# Fitting a nanobody to a MarR-type protein

The surface this nanobody covers is a patch of helices, an adjoining acidic loop and a little β-strand. It belongs to an HTH marR-type domain-containing protein from Sphingomonas.

Target sequence: MTDEKRQAQDDRDRVIGVRNLIIEVFAANGNLIETGNRLTQPLGITSALWQVLGALGFAEEPLSVPQIARRMGLTRQSVQRNVDLLVERGLVTREPNPRHRRSALMSLTADGRKTLERVDNRHHPLSARIAAAIGDERVADALHVLRQLNAILEETSASADE

Starting nanobody: QVQLVETGGGLVQAGGSLRLSCAASGSTYILNTMGWFRQAPGKEREFVATINLRSGRTYYADSVKGRFTISRDNGKNMVYLQMHSLKPEDTAIYYCAAAQYNARDREEWYSYWGQGTQVTVSS

Predicted structure:
Amino acid sequence: MTDEKRQAQDDRDRVIGVRNLIIEVFAANGNLIETGNRLTQPLGITSALWQVLGALGFAEEPLSVPQIARRMGLTRQSVQRNVDLLVERGLVTREPNPRHRRSALMSLTADGRKTLERVDNRHHPLSARIAAAIGDERVADALHVLRQLNAILEETSASADE
Amino acid sequence: QVQLVETGGGLVQAGGSLRLSCAASGSTYILNTMGWFRQAPGKEREFVATINLRSGRTYYADSVKGRFTISRDNGKNMVYLQMHSLKPEDTAIYYCAAAQYNARDREEWYSYWGQGTQVTVSS
Repeated sequence: MTDEKRQAQDDRDRVIGVRNLIIEVFAANGNLIETGNRLTQPLGITSALWQVLGALGFAEEPLSVPQIARRMGLTRQSVQRNVDLLVERGLVTREPNPRHRRSALMSLTADGRKTLERVDNRHHPLSARIAAAIGDERVADALHVLRQLNAILEETSASADE
Repeated sequence: QVQLVETGGGLVQAGGSLRLSCAASGSTYILNTMGWFRQAPGKEREFVATINLRSGRTYYADSVKGRFTISRDNGKNMVYLQMHSLKPEDTAIYYCAAAQYNARDREEWYSYWGQGTQVTVSS
């Protein structure tokens, strides 16, 4: 086998490896959503609502609907529906956006923060089992890899819009 | 469960300096934010300073900006409040507080509180 043929096969194998990773990310996302829905059902909180609550809980500042959508990989339409429901339930509040009059800023109410804590507490035993099985270093490495993947994909989307 | 213990309070002359320390113990891996609040006699507890333990980003009450510095030592689960140019109005019980989320100045977001340490600034 020539060096050129070996290099071509290695390149093809690398592409297949990335494809398999992407397929596994899709499977993990589906499993996380289903598991989240099951764990939070007694609280009346879906995984979709939980994702909005979490985005606001960890944000450095109040967020608009587009900012929540971008952070969570959700459509703006889906986020808007979930925000409206959370506002109706008293878990999220709207504030004026001095930079964009048409786009309100969202933040958690006191009840919203308490609800997020209750939801997160239902996940703690599972998260502890996952950490024990995988190990802290592997979890940290996987997180780094996923952040790099997201950065590459965001850059590619910006280039395609040119 | 998380426990917070403050140290470093005491009596100091106006214009002087003091450093408060807060040690966190227990399930500290759940914490995102640590900060300081204070309460003078007869007044409501007020925000002083906070630090995000992941990003290191800090936030200060206007009354202490430029005089107080919050910092962290994540390896030892320690947060510090370095106070300079102290005034009699700074006299209060100083409380360390911690939260799972990015609480900033929102007192109701802090679920874990220390017992407090007295700071007294004399003329």

All structures here are computer models, and the effects on binding are predicted from them, not measured. Numbering runs sequentially along each chain, with no antibody scheme. Each variant changes the running best nanobody, mostly in its binding loops, CDR1, CDR2 and CDR3.

## 1. N102→Y

N102 sits in CDR3. The starting design has no reliable placement on the target, so its contacts are unknown. If I had to sum up the prediction for N102→Y in a word, it'd be better.

Y102 lies against target F58, A59 and E60, and its backbone hydrogen-bonds to that of target G57, which may anchor the loop. The change is kept.

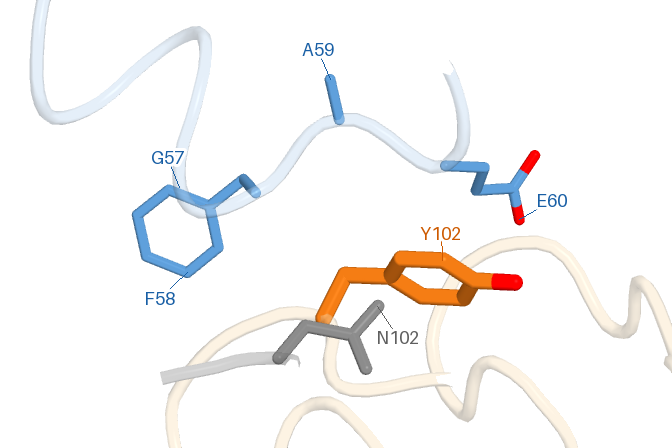
N102→Y beside target G57, F58, A59 and E60, with the old side chain gray, the new one orange and target residues blue. Throughout, dashed lines are the polar contacts of just the one model drawn; a bond that most other predictions lack is treated as absent in the text.

## 2. R54→G and Y101→L

In CDR2, R54 rests against the like-charged target R147. In CDR3, Y101 contacts target G57, F58, R113 and L116 and hydrogen-bonds to D120. Against the running best, the pair is predicted to make a far poorer binder.

No dependable pose remains. Leucine lacks tyrosine's ring and hydroxyl, a plausible cause, though R54→G may contribute.

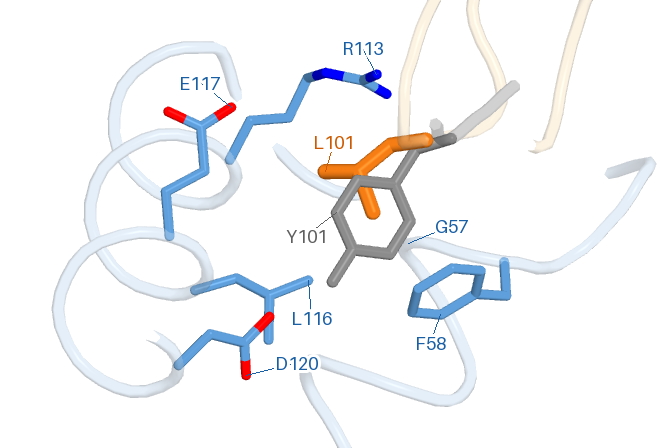
Y101→L among target G57, F58, L116 and D120.

## 3. Q100→R and E108→D

Within CDR3, Q100 grazes target F58 and D120, while E108 makes no lasting contact. With the running best as the baseline, these changes raise predicted affinity.

R100 also brushes target E117 and N121, D108 stays free, and the binder's Y102 gains a backbone hydrogen bond with target R113. Arginine may suit the acidic surroundings, but neither change is isolated. Both carry forward.

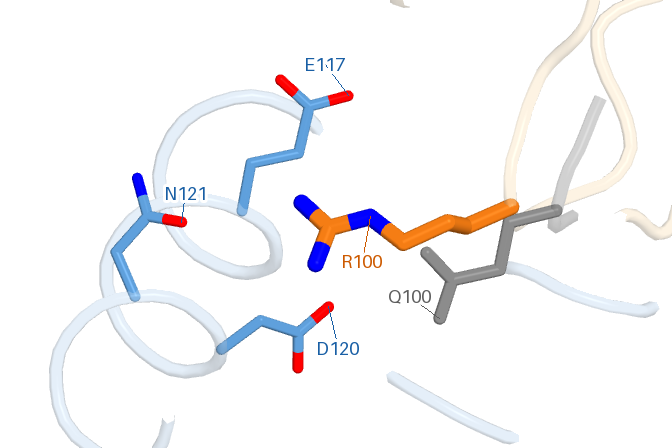
Q100→R near target E117, D120 and N121.

## 4. Y59→N and Y102→G

Change: Y59→N, at a CDR2 position with no regular contact, plus Y102→G, removing a ring that lies on target A59 and E60. Predicted effect on the binder's hold: far looser.

The nanobody no longer settles in place, perhaps because glycine makes this version of CDR3 too flexible.

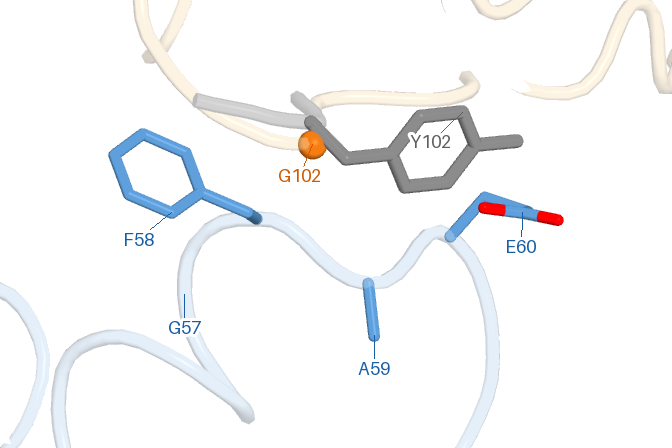
Y102→G beside target G57, F58, A59 and E60.

## 5. Y59→H and Y102→A

The same tyrosines change, the unengaged Y59 and the Y102 that covers target A59 and E60. In a word, the predicted result is better.

The pose shifts. A102 keeps the backbone bond to target G57 and touches F58 and E60, while H59 has no steady partner. Binder Y101 gains target E117, and binder R104 bonds to the backbone of target E60. A large ring at 102 appears dispensable, and both changes stay.

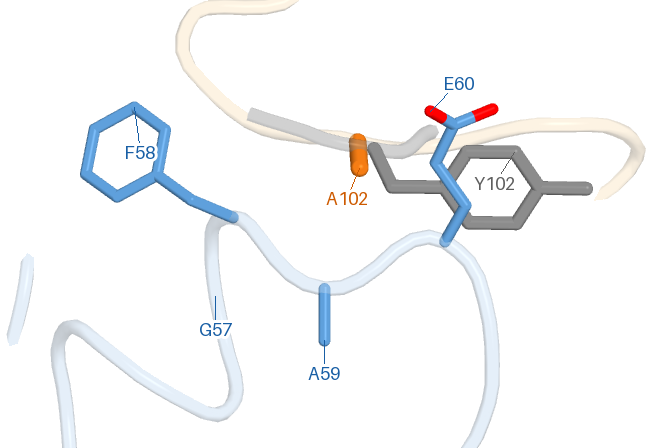
Y102→A beside target G57, F58, A59 and E60.

## 6. A102→P and S111→Y

A102 holds the backbone bond to target G57, and CDR3's S111 skims target R113 and E117. Against the running best, this variant is predicted to be a much poorer binder.

It has no convincing pose. Proline restricts the backbone and has no amide hydrogen to donate, which could break that bond. The bulky Y111 might also interfere.

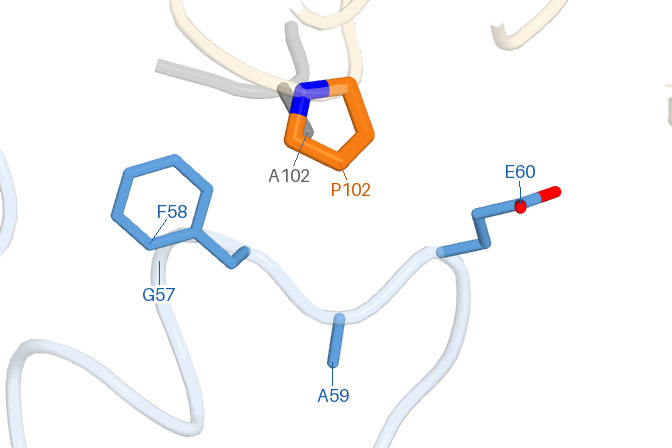
A102→P beside target G57, F58, A59 and E60.

## 7. R54→S and R100→Q

R54 now has no steady contact, whereas R100 forms a salt bridge with target E117 and a hydrogen bond with N121. Relative to the running best, the pair lowers predicted affinity.

S54 only brushes target R147, and Q100 only skims target F58 and E117. Binder Y101 also loses E117. The missing salt bridge is a likely contributor.

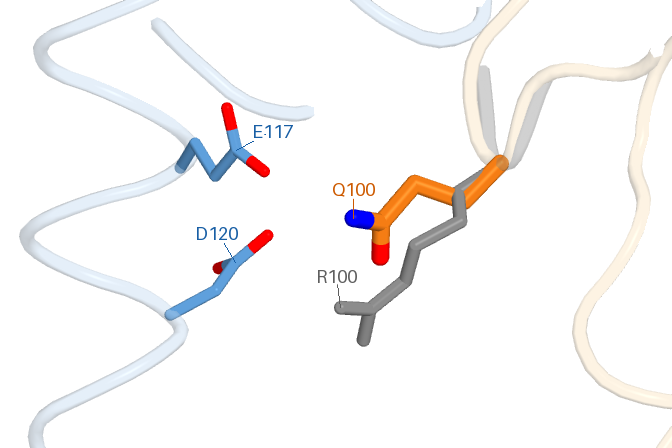
R100→Q near target E117 and D120, with the old binder laid onto the new pose.

## 8. A102→G

Change: A102→G alone, removing the methyl group from a residue touching target F58 and E60. Predicted effect on the hold: much looser.

No reliable pose emerges. In this background, alanine's packing or its restraint on the backbone seems to matter.

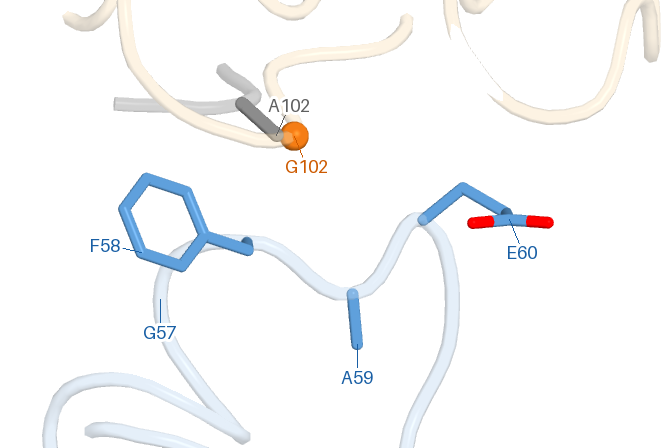
A102→G beside target G57, F58, A59 and E60.

## 9. Y101→R

Y101 nestles among target G57, F58, L116 and E117 and hydrogen-bonds to D120. Summed up briefly, the prediction for Y101→R is far worse.

The binder loses its defined placement. Despite the nearby acids, a flexible, charged chain is probably a poor substitute for a ring in this partly hydrophobic pocket.

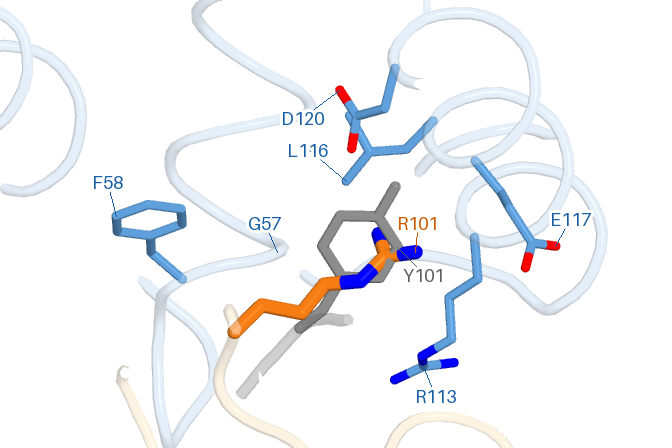
Y101→R among target F58, L116, E117 and D120.

## 10. R54→E and A102→G

R54 has no lasting partner, and A102 contacts target G57, F58 and E60. Against the running best, the pair is predicted to make a better binder.

G102 retains the backbone bond to target G57. Binder H59 now hydrogen-bonds to target E60, and binder R106 meets target P62 and forms a salt bridge with E95, although some other contacts with E60 go.

Glycine alone fares badly in variant 8, so R54→E makes the difference. E54 has no steady contact to explain this, though reduced repulsion from target R147 is possible. Both changes are kept.

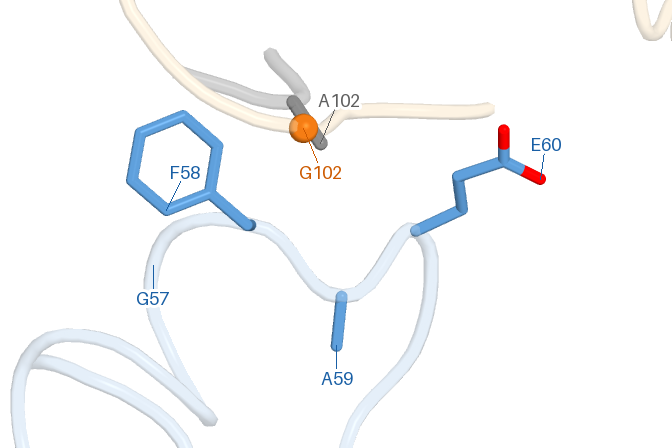
A102→G beside target G57, F58, A59 and E60.

## 11. E54→L and Y101→R

E54 is unengaged, while Y101 fills its pocket between target F58, L116 and D120. With the running best as the baseline, these changes sharply lower predicted affinity.

The pose becomes uncertain, as in variant 9, so arginine may be sufficient cause.

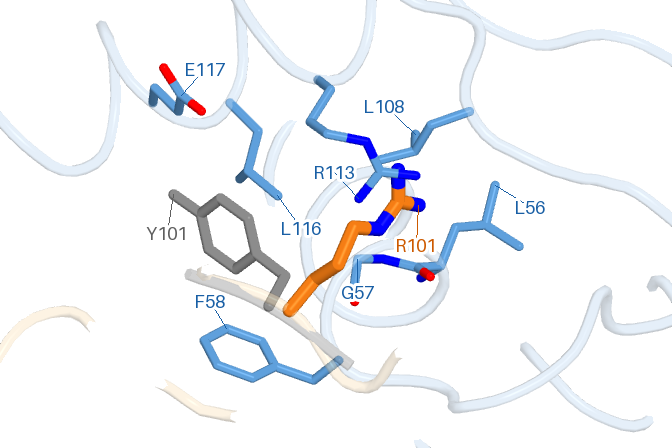
Y101→R near target F58, R113, L116 and E117, with the variant laid onto the earlier design's pose.

## 12. E54→Q and Y101→W

Change: E54→Q, neutralizing a residue without steady contacts, plus Y101→W, enlarging the ring that bonds to target D120. Predicted effect on the hold: far looser.

The model finds no trustworthy placement. Tryptophan may be too large for the pocket, and losing the charge at binder position 54 could also hurt.

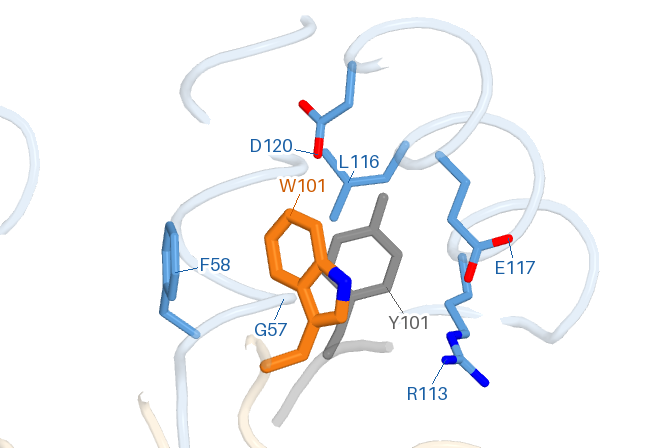
Y101→W among target F58, L116, E117 and D120.

## 13. R100→Q and G102→N

R100 hydrogen-bonds to target N121, and G102 to the backbone of target G57. If I had to sum up this prediction, it'd be much worse.

Q100 bonds to target D120, while N102 keeps G57 and adds target F58, A59 and E60. But the pose shifts, and binder N52 and H59 lose their bonds to target E60. Those losses may outweigh the local gains.

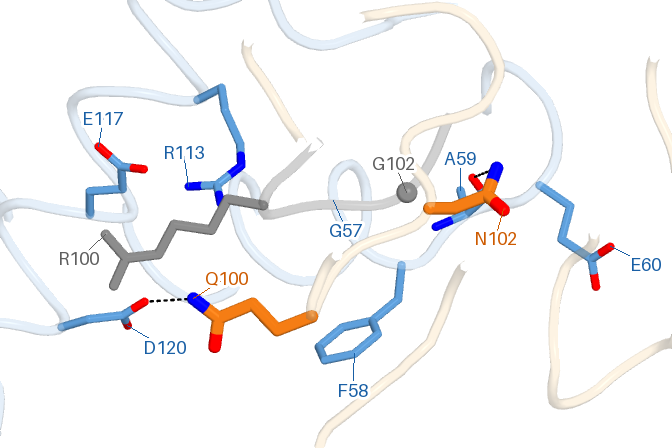
G102→N and R100→Q near target G57, F58, E60, E117 and D120.

## 14. R104→H and W109→R

In CDR3, R104 lies on target E60 and forms a salt bridge with E61. W109 covers target E61, P62, S107 and R113. Against the running best, the expected result is a far poorer binder.

In a shifted pose, H104 scarcely reaches target E60, and R109 sits against the positive target R113. Charge repulsion, reduced packing and the lost salt bridge could all contribute.

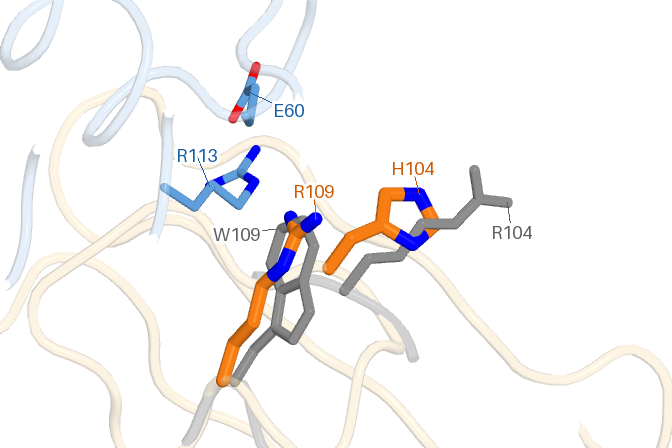
W109→R and R104→H near target E60 and R113, with the old binder laid onto the new pose.

## 15. R104→K and R106→T

These CDR3 arginines form salt bridges with target E61 and E95, respectively. Compared with the running best, replacing them greatly lowers computed affinity.

K104 touches target E60 without bridging to E61, T106 has no stable partner, and binder W109 loses target E61 and P62. Arginine's reach may matter here as well as its charge.

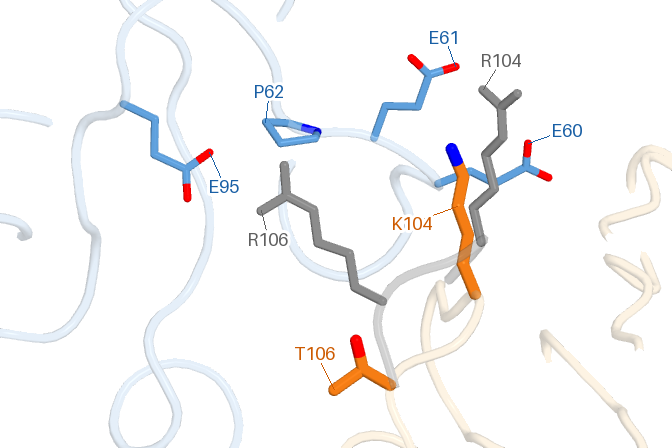
R104→K and R106→T near target E60, E61, P62 and E95.

## 16. R100→M and Y101→R

Change: R100→M and Y101→R, replacing the hydrogen-bond partners of target N121 and D120. Modelled effect on the hold: much looser.

Again there is no settled pose. Moving the positive charge one position along apparently cannot make up for the missing ring.

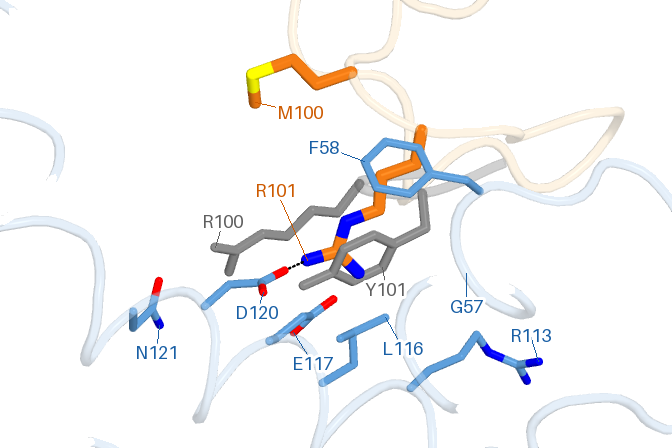
Y101→R and R100→M near target F58, E117, D120 and N121.

## 17. N32→G and Y101→L

CDR1's N32 leans on target F58, which also lines the pocket around binder Y101. In brief, the predicted outcome is far worse.

The variant cannot be placed reliably. This echoes the leucine in variant 2, although neither case tests it alone.

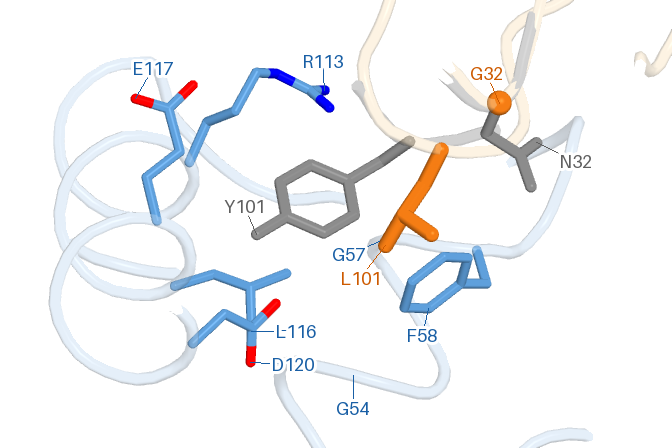
Y101→L and N32→G near target F58, L116 and D120, with the variant laid onto the earlier design's pose.

## 18. Y29→P and Y101→H

CDR1's Y29 grazes target H124, and Y101 contacts target G57, F58, L116, E117 and D120. Against the running best, the pair is predicted to leave a poorer binder.

H101 preserves the hydrogen bond to target D120 and much of the packing, but loses F58. P29 makes no lasting contact. A smaller polar ring seems a partial stand-in for tyrosine, though proline may share the cost.

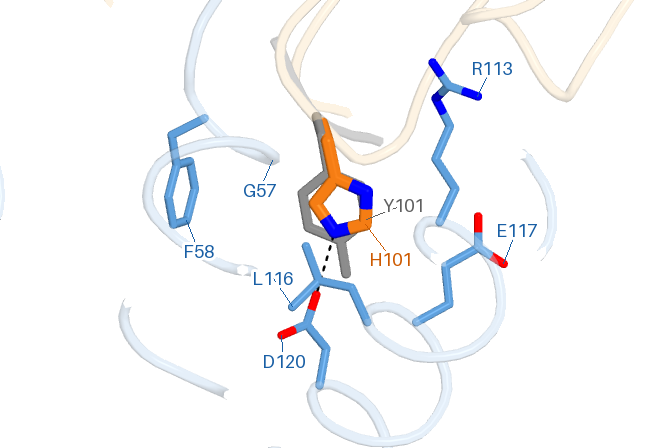
Y101→H among target F58, L116, E117 and D120.

## What this target wants

The overall best is variant 10, predicted to bind far better than the start. It carries R54→E, Y59→H, Q100→R, N102→G and E108→D.

Final sequence: QVQLVETGGGLVQAGGSLRLSCAASGSTYILNTMGWFRQAPGKEREFVATINLESGRTHYADSVKGRFTISRDNGKNMVYLQMHSLKPEDTAIYYCAAARYGARDREDWYSYWGQGTQVTVSS

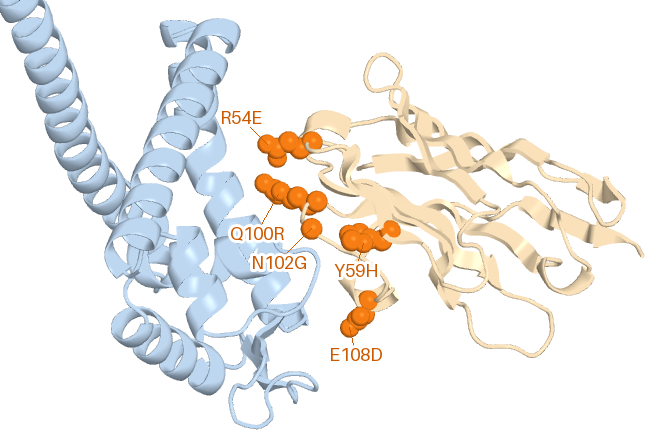
The final complex, target pale blue and binder pale orange, with side chains that differ from the start as orange spheres.

The predictions favor tyrosine at binder position 101, with its ring against target F58 and L116 and a hydrogen bond to D120. Position 102 supplies a backbone bond to target G57 and accepts tyrosine or alanine, with glycine favored only alongside binder E54.

Around this core, they favor partners for the target's acids: binder N52, R57 and H59 for target E60, and arginines at 104 and 106 for target E61 and E95. Binder R100 reaches target N121, while binder W109 lays a broad ring across target P62 and R113.

They disfavor replacing binder Y101, especially with arginine. On the evidence of paired changes, they also disfavor proline at 102, a positive charge at 109, and shortening the arginines at 100, 104 and 106.